Q: The target is a GAF domain-containing protein from Gammaproteobacteria: MFNKRLLMNNISELLESLSRNSNHPQDAFSKFYEFVNETIGLKLLTLTTFDISNAVAQRVYSNMPIEYPVSGIKPIEKSTWTEIVLDNHKSFIANNIDDIAKVFSDFKLIQSLGCESVCNLPIVVDGELLGTVNCLDEENYFTAKKIKELEQIKLPAISCFLLNLLKKK

The starting binder is a nanobody: QVQLVESGGGLVQPGGSLRLSCAASGFTYNDDPSIWVRQAPGKGPEWIAYIKGEEIKIRDDSTKGRFTISRDNAKNTLYLQMTSLKPEDTALYYCARDSESNNNRIYRGPGTQVTVSS

Predicted starting complex, target first:
């Protein structure tokens, strides 16, 4: 059962962290992960930004930085995934490793971390995609109920991506 | 004062060749990733070629083996060699890269125009 009081307390803790003059955006991303994990529960979370005008993507956060390190730019390679997520601003969901393997070449690494499902949640503001929250967990984790709960993290994610843009200027 | 400046564009006949340059200033050239992107009028941007350290990617479906990317660290310059040019290669070509010394900020130049026409 989703606890509204817990959600509000976790939002307040995130807001306090965002307000502090500290090592942002890294501190904001770390606190965002803590917020998601405490509110929803998640094995692997990464954050990706997309610069459409330069046709590049960049992983800017990972809670498992050895396996999925923060990276420099990489070209956005056109695919069914980019059509769903980048072009149509819809979540990509796969709830087993076979479906992940059809889309993600690193499926063996994903599976080795105990993950067999994924939800790539697009974060859109004013019609512009700021990035994705990439959520991975065990098989069949992303049910209709869980996807509805993930709507709660969108506004916090927006704030973290906007802070990232502010720090990069 | 990080700056990227492209050059080497111009008007060329179909079948011709051009070498585009992307000169960098304000940072020491290194293994940070760099990319060539083109944009034709009324179309979205299209990545063409990418280099990071020794890793090179060329967008084969649109370039069909006609383009190569290289880097000259001594001149702090990135190159795109284009051959067998076709009218559909007409576009503004620009380079972009991130720089770890500047918070992984993405920098790009103003571009150089390539026009392939009889």
């Amino acid at each position: 059962m989703f606890n509204k009081r817990l959600l509000m307390n976790n939002i307040s803790e995130l807001l306090e962290s965002l307000s502090r003059n500290s090592n942002h955006p890294q501190d904001a991303f770390s606190k965002f992960y803590e917020f998601v994990n405490e509110t929803i529960g998640l094995k692997l979370l990464t954050l990706t930004t997309f610069d459409i005008s330069n046709a590049v993507a960049q992983r800017v956060y990972s809670n498992m930085p050895i396996e999925y390190p923060v990276s420099g730019i990489k070209p956005i390679e056109k695919s069914t995934w980019t059509e769903i997520v980048l072009d149509n601003h819809k979540s990509f969901i796969a709830n087993n490793i076979d479906d992940i393997a059809k889309v993600f070449s690193d499926f063996k690494l994903i599976q080795s971390l105990g993950c067999e499902s994924v939800c790539n949640l697009p974060i859109v503001v004013d019609g512009e995609l700021l990035g994705t929250v990439n959520c991975l967990d065990e098989e069949n984790y992303f049910t209709a109920k869980k996807i509805k709960e993930l709507e709660q993290i969108k506004l916090p994610a927006i704030s973290c991506f906007l802070l990232n843009l502010l720090k990069k200027k | 004062q990080v700056q990227l400046v492209e050059s080497g564009g111009g008007l060329v006949q179909p079948g011709g060749s051009l070498r585009l340059s992307c000169a960098a200033s304000g940072f020491t050239y290194n293994d940070d990733p760099s990319i060539w992107v083109r944009q034709a009028p009324g179309k979205g941007p299209e990545w063409i070629a990418y280099i990071k350290g020794e890793e090179i990617k060329i967008r084969d479906d649109s370039t069909k083996g006609r383009f190569t990317i290289s880097r000259d660290n001594a001149k702090n310059t990135l190159y795109l060699q284009m051959t067998s040019l076709k009218p559909e290669d007409t576009a503004l070509y620009y380079c972009a890269r991130d720089s770890e010394s500047n918070n992984n900020r993405i920098y790009r130049g103003p571009g150089t125009q390539v026009t392939v026409s009889s």

Where do they meet?

A: The site centers on a target loop from Val70 to Glu77, with Ser53, Asn54, Val56 and Gln58 alongside. The binder's Pro33, Tyr50, Asp98 and Ile106 gather around target Ile73, while its Ile35, Trp47 and Tyr50 lie against target Pro75. Binder Lys57 forms a salt bridge with target Glu77. Numbering is sequential along each chain, with no antibody scheme. All structures and outcomes here come from computation, not experiment.

Q: What do Tyr50Phe and Ile106Gly do in the binder?

A: The pair scores far below the starting design, which remains the incumbent, the best so far. Phenylalanine lacks the hydroxyl that lets Tyr50 hydrogen-bond to the backbone of target Ile73, and glycine removes a side chain resting on that same residue. The variant has no reliable placement, so either loss could be responsible.

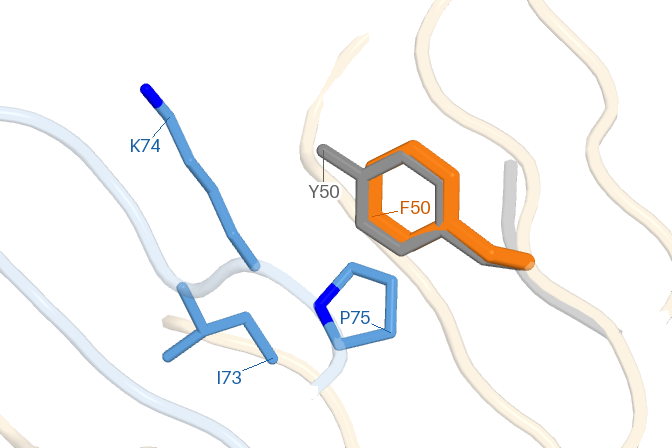
Tyr50Phe is shown near target Ile73, Lys74 and Pro75, with the old side chain gray, the new one orange and target residues blue. In every panel, a dashed line is a polar contact in that particular model; the text goes by what most predictions agree on, which may be fewer bonds.

Q: How about Pro33Tyr with Asp98Leu?

A: This step scores far below the incumbent. Both original residues touch target Gly72 and Ile73, and Asp98 hydrogen-bonds to the Ile73 backbone. The new contacts are uncertain, but tyrosine may crowd the loop, and leucine's side chain cannot make hydrogen bonds.

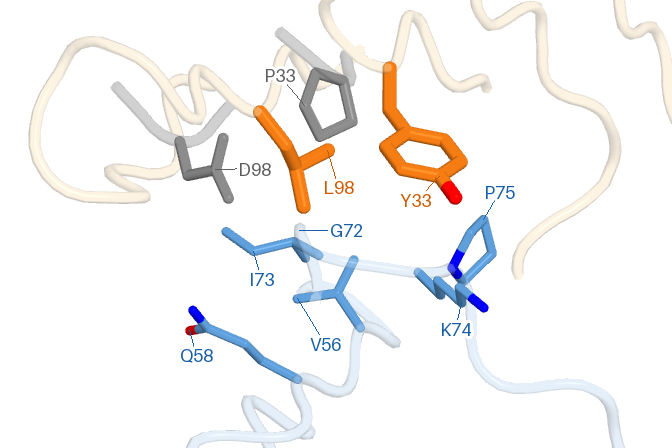
Pro33Tyr and Asp98Leu are shown around target Gly72 and Ile73.

Q: And Tyr50His with Arg97Gly?

A: They also score far below it. Histidine offers a smaller, more polar ring where Tyr50 covers target Pro75. Binder Arg97 only grazes target Ile73, but glycine might loosen the base of CDR3. Without a dependable model of the complex, both ideas are tentative.

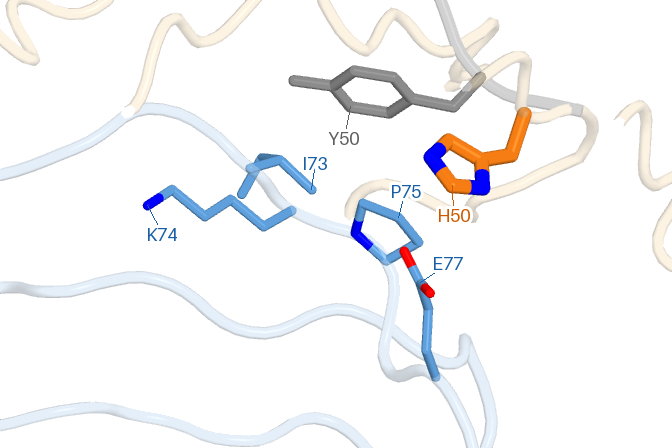
Tyr50His appears beside target Ile73, Lys74, Pro75 and Glu77.

Q: What comes of Tyr29Asp with Tyr50Phe?

A: This design scores above the incumbent, and both replacements carry forward. Phe50, in CDR2, gives up the backbone hydrogen bond and lies along target Ile73, Lys74 and Pro75, whose hydrocarbon portions plausibly suit a nonpolar ring. Binder Pro33 loses touch with target Gly72. Position 29 has no lasting target contact before or after, though it could contribute indirectly. Since Tyr50Phe also features in the first step, Ile106Gly becomes the likelier cause of that drop.

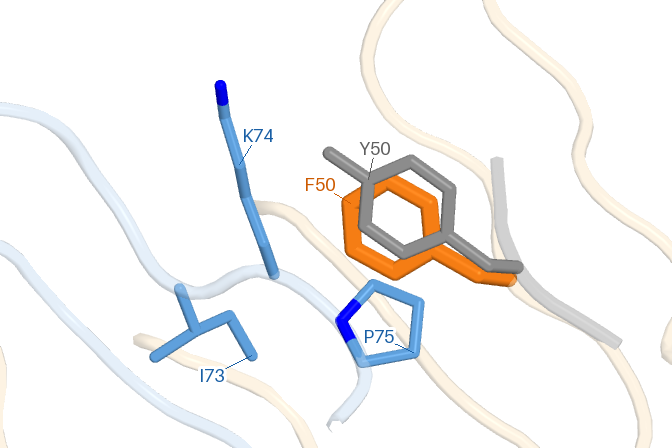
Tyr50Phe is drawn with target Ile73, Lys74 and Pro75.

Q: How do Ile35Thr and Ile106Gly fare?

A: Together they score far below the new incumbent. There, binder Ile35 touches target Val56 and Pro75, while Ile106 meets target Asp51, Asn54 and Ile73. The variant cannot be positioned with confidence, but stripping nonpolar surface from both positions probably leaves gaps.

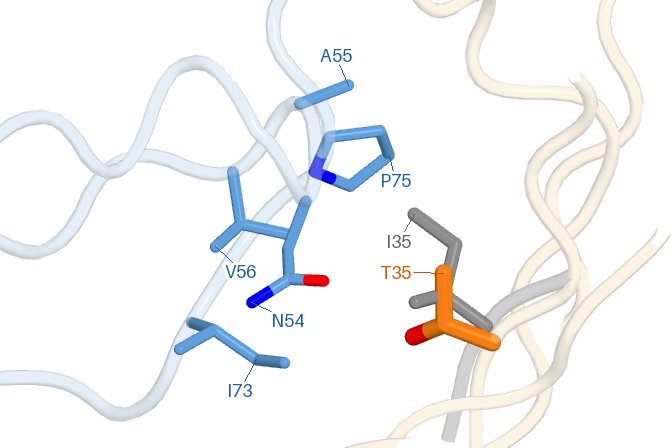
Ile35Thr is laid onto the earlier design's pose near target Val56, Ile73 and Pro75.

Q: What about Phe50Ile and Lys57Arg?

A: That variant scores far below the incumbent. Arg57 preserves the salt bridge to target Glu77, whereas Ile50 keeps only target Ile73 and loses Lys74 and Pro75. This suggests that position 50 needs the breadth of a ring as well as hydrophobicity.

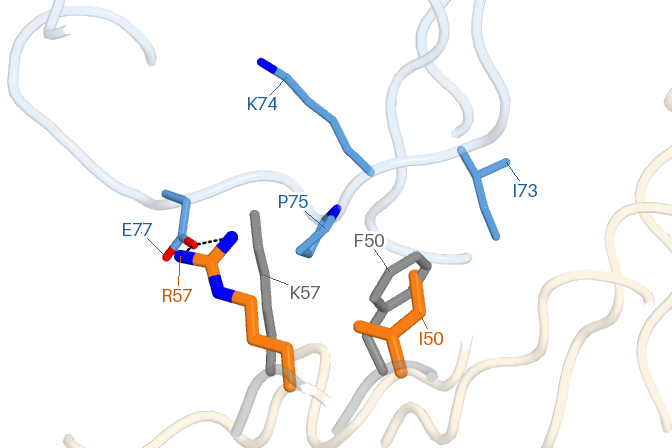
Phe50Ile and Lys57Arg are shown with target Ile73, Lys74, Pro75 and Glu77.

Q: Suppose the step is Phe50Tyr with Ile106Val?

A: It scores far below the incumbent. A hydroxyl returns to the ring facing target Ile73 through Pro75, and residue 106 loses one carbon beside Ile73. No trustworthy arrangement emerges, so contacts do not explain why such small changes cost so much.

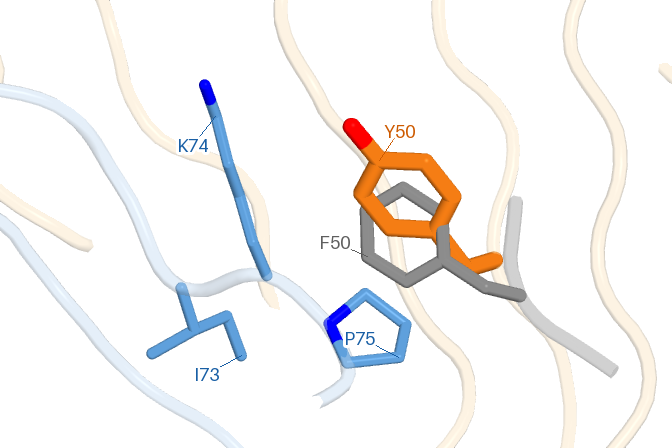
Phe50Tyr appears next to target Ile73, Lys74 and Pro75.

Q: What happens with Pro33Asn and Arg105Asn?

A: The result scores above the incumbent and takes its place. Asn33, in CDR1, keeps proline's contact with target Ile73 and adds a hydrogen bond to its backbone, a natural partner for an amide. Asn105 settles against target Lys168, which arginine only brushes, perhaps because like charges repel. The backbone of binder Asn104 also gains a hydrogen bond to target Gln58, and binder Arg108 now leans on target Asn54. The credit cannot be divided between the replacements.

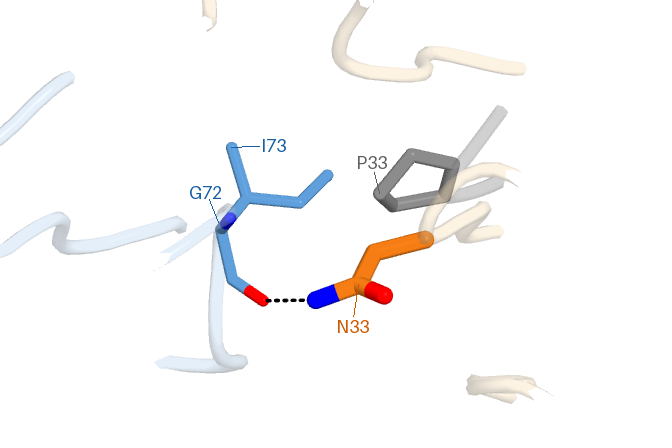
Pro33Asn is shown beside target Gly72 and Ile73.

Q: And Asp98Gln with Ile106His?

A: These score far below the incumbent, with no clear predicted placement. Glutamine is longer than aspartate and uncharged, which may upset the hydrogen bond to the backbone of target Ile73. Histidine puts a polar ring where isoleucine gives Ile73 a nonpolar neighbor.

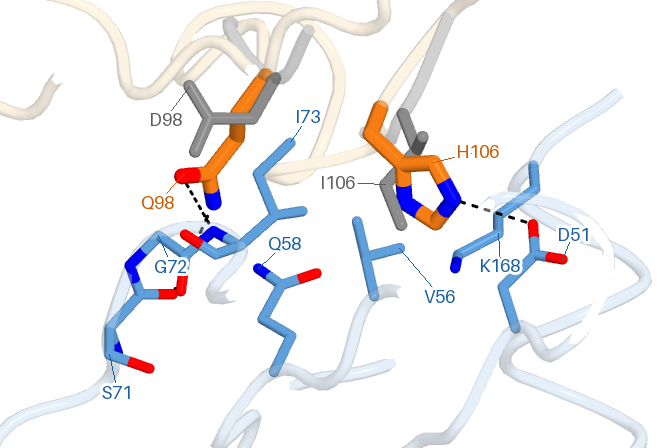
Asp98Gln and Ile106His are drawn with target residues including Gln58, Gly72 and Ile73.

Q: How does Lys52Glu with Asn104Arg compare?

A: It scores above the incumbent, so both replacements stay. Binder Lys52 has no stable partner, but Glu52 reverses the charge and forms a salt bridge with target Lys74. Arg104 retains the backbone hydrogen bond to target Gln58, and the longer residue also reaches target Ser71 and Gly72. Either gain, or both, could account for the improvement.

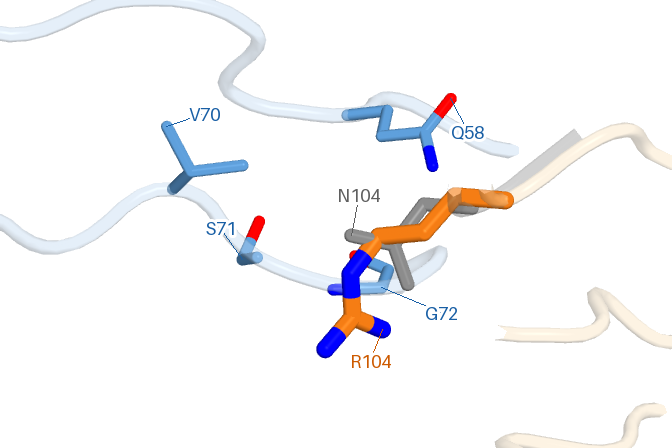
Asn104Arg appears among target Gln58, Val70, Ser71 and Gly72.

Q: What do Phe50Ile and Asn103Tyr give?

A: A design that scores far below the incumbent. Its geometry is uncertain, but it again lacks the ring spanning target Ile73 through Pro75. Binder Asn103 hardly reaches target Lys168, though a bulky tyrosine there might bring its own cost.

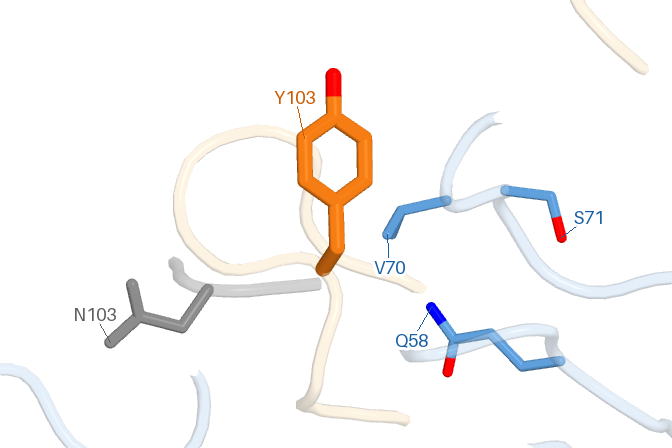
Asn103Tyr is shown with target Gln58, Val70 and Ser71.

Q: What about Asn33Ala with Phe50Tyr?

A: This pair scores below the incumbent. Ala33 still touches target Ile73 but loses the hydrogen bond to its backbone. Tyr50 stays against target Lys74 and Pro75 and hydrogen-bonds to Lys74, yet lets go of Ile73. The new bond apparently does not make up for the losses at Ile73.

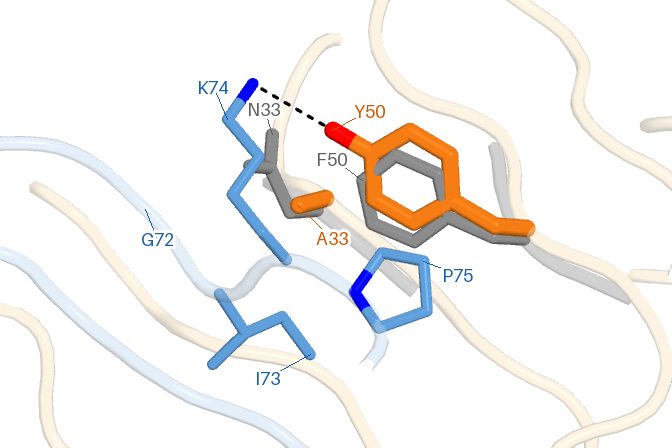
Asn33Ala and Phe50Tyr are drawn along target Gly72 through Pro75.

Q: And Lys57Ala with Arg97Asn?

A: The step scores below the incumbent. Alanine removes the salt bridge to target Glu77, the likeliest cause, while residue 97 remains at the fringe of target Ile73. Elsewhere, binder Asp98 gains a hydrogen bond to target Gln58, and binder Arg104 slips off target Ser71.

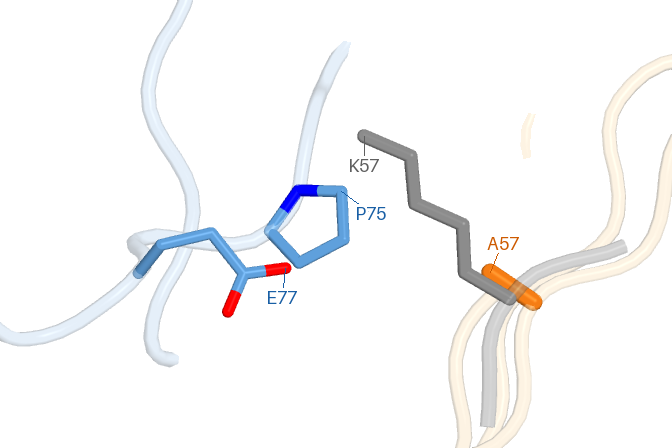
Lys57Ala appears near target Pro75 and Glu77.

Q: How do Asn33Val and Ile35Trp turn out?

A: They score far below the incumbent. Val33 loses asparagine's hold on target Gly72 and Ile73. Trp35 keeps target Val56 and Ile73 and hydrogen-bonds to the Asn54 backbone, but leaves Pro75. Binder Phe50 trades target Ile73 and Lys74 for Val56, and the salt bridge from binder Glu52 to Lys74 breaks. Tryptophan's bulk may be shifting the whole interface.

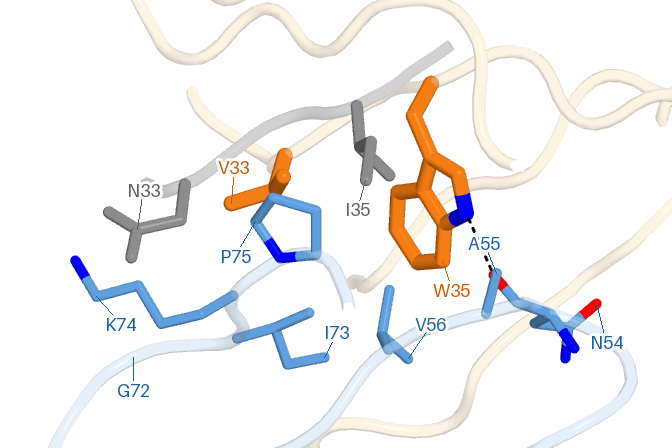
Asn33Val and Ile35Trp are shown with target Asn54 through Val56 and Gly72 through Pro75.

Q: What is the effect of Phe50Tyr with Arg104Leu?

A: The combination scores far below the incumbent. Leucine may not reproduce arginine's fit against target Ser71 and Gly72, and tyrosine may again draw the ring away from target Ile73. The modelled complex is too uncertain to confirm either.

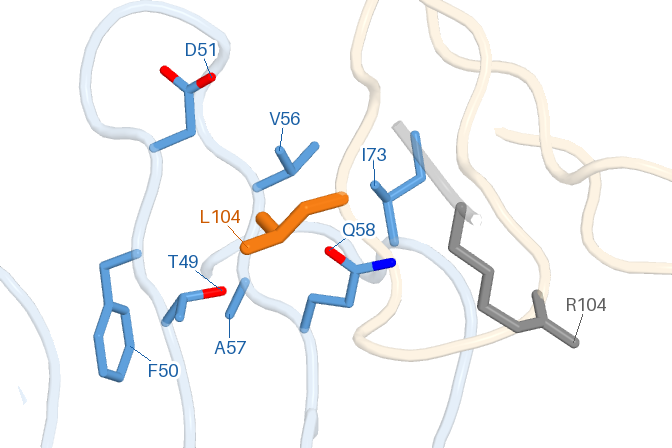
Arg104Leu is laid onto the earlier design's pose near target Val56, Gln58 and Ile73.

Q: Which design is best overall?

A: The one carrying Tyr29Asp, Pro33Asn, Tyr50Phe, Lys52Glu, Asn104Arg and Arg105Asn. It scores far above the start, and its interface is predicted with moderate confidence.

Its sequence is: QVQLVESGGGLVQPGGSLRLSCAASGFTDNDDNSIWVRQAPGKGPEWIAFIEGEEIKIRDDSTKGRFTISRDNAKNTLYLQMTSLKPEDTALYYCARDSESNNRNIYRGPGTQVTVSS

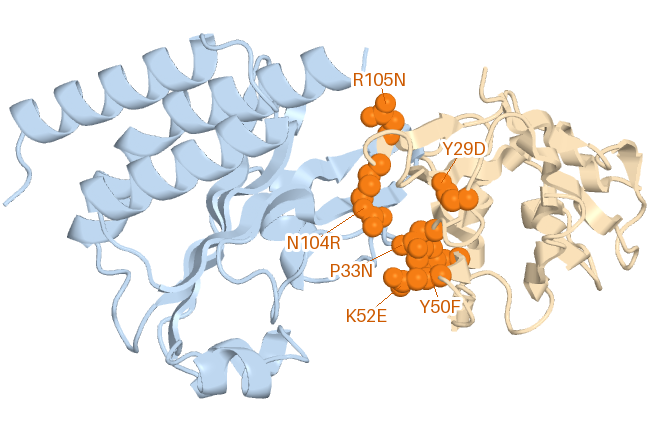
The final complex shows the target in pale blue and the binder in pale orange, with side chains that differ from the start as orange spheres.

Q: What does this target want from a binder?

A: The predictions favor nonpolar cover for target Ile73 and Pro75, supplied by binder Ile35, Trp47, Phe50 and Ile106. They also favor hydrogen bonds to the target's backbone: the short polar Asn33 and Asp98 to Ile73, Trp47 to Ile76, and Tyr94 to Ser53. Around this core, they favor opposite charges, with binder Glu52 facing target Lys74 and binder Lys57 facing target Glu77, along with a long Arg104 against target Ser71 and Gly72 and a neutral Asn105 by target Lys168.

Because the replacements come in pairs, each individual preference is an inference. With that caution, the predictions argue against replacing Phe50 with isoleucine or tyrosine, shrinking Ile106 or making it polar, putting threonine or tryptophan at position 35, and giving up the polar contacts at binder positions 33, 57 and 98.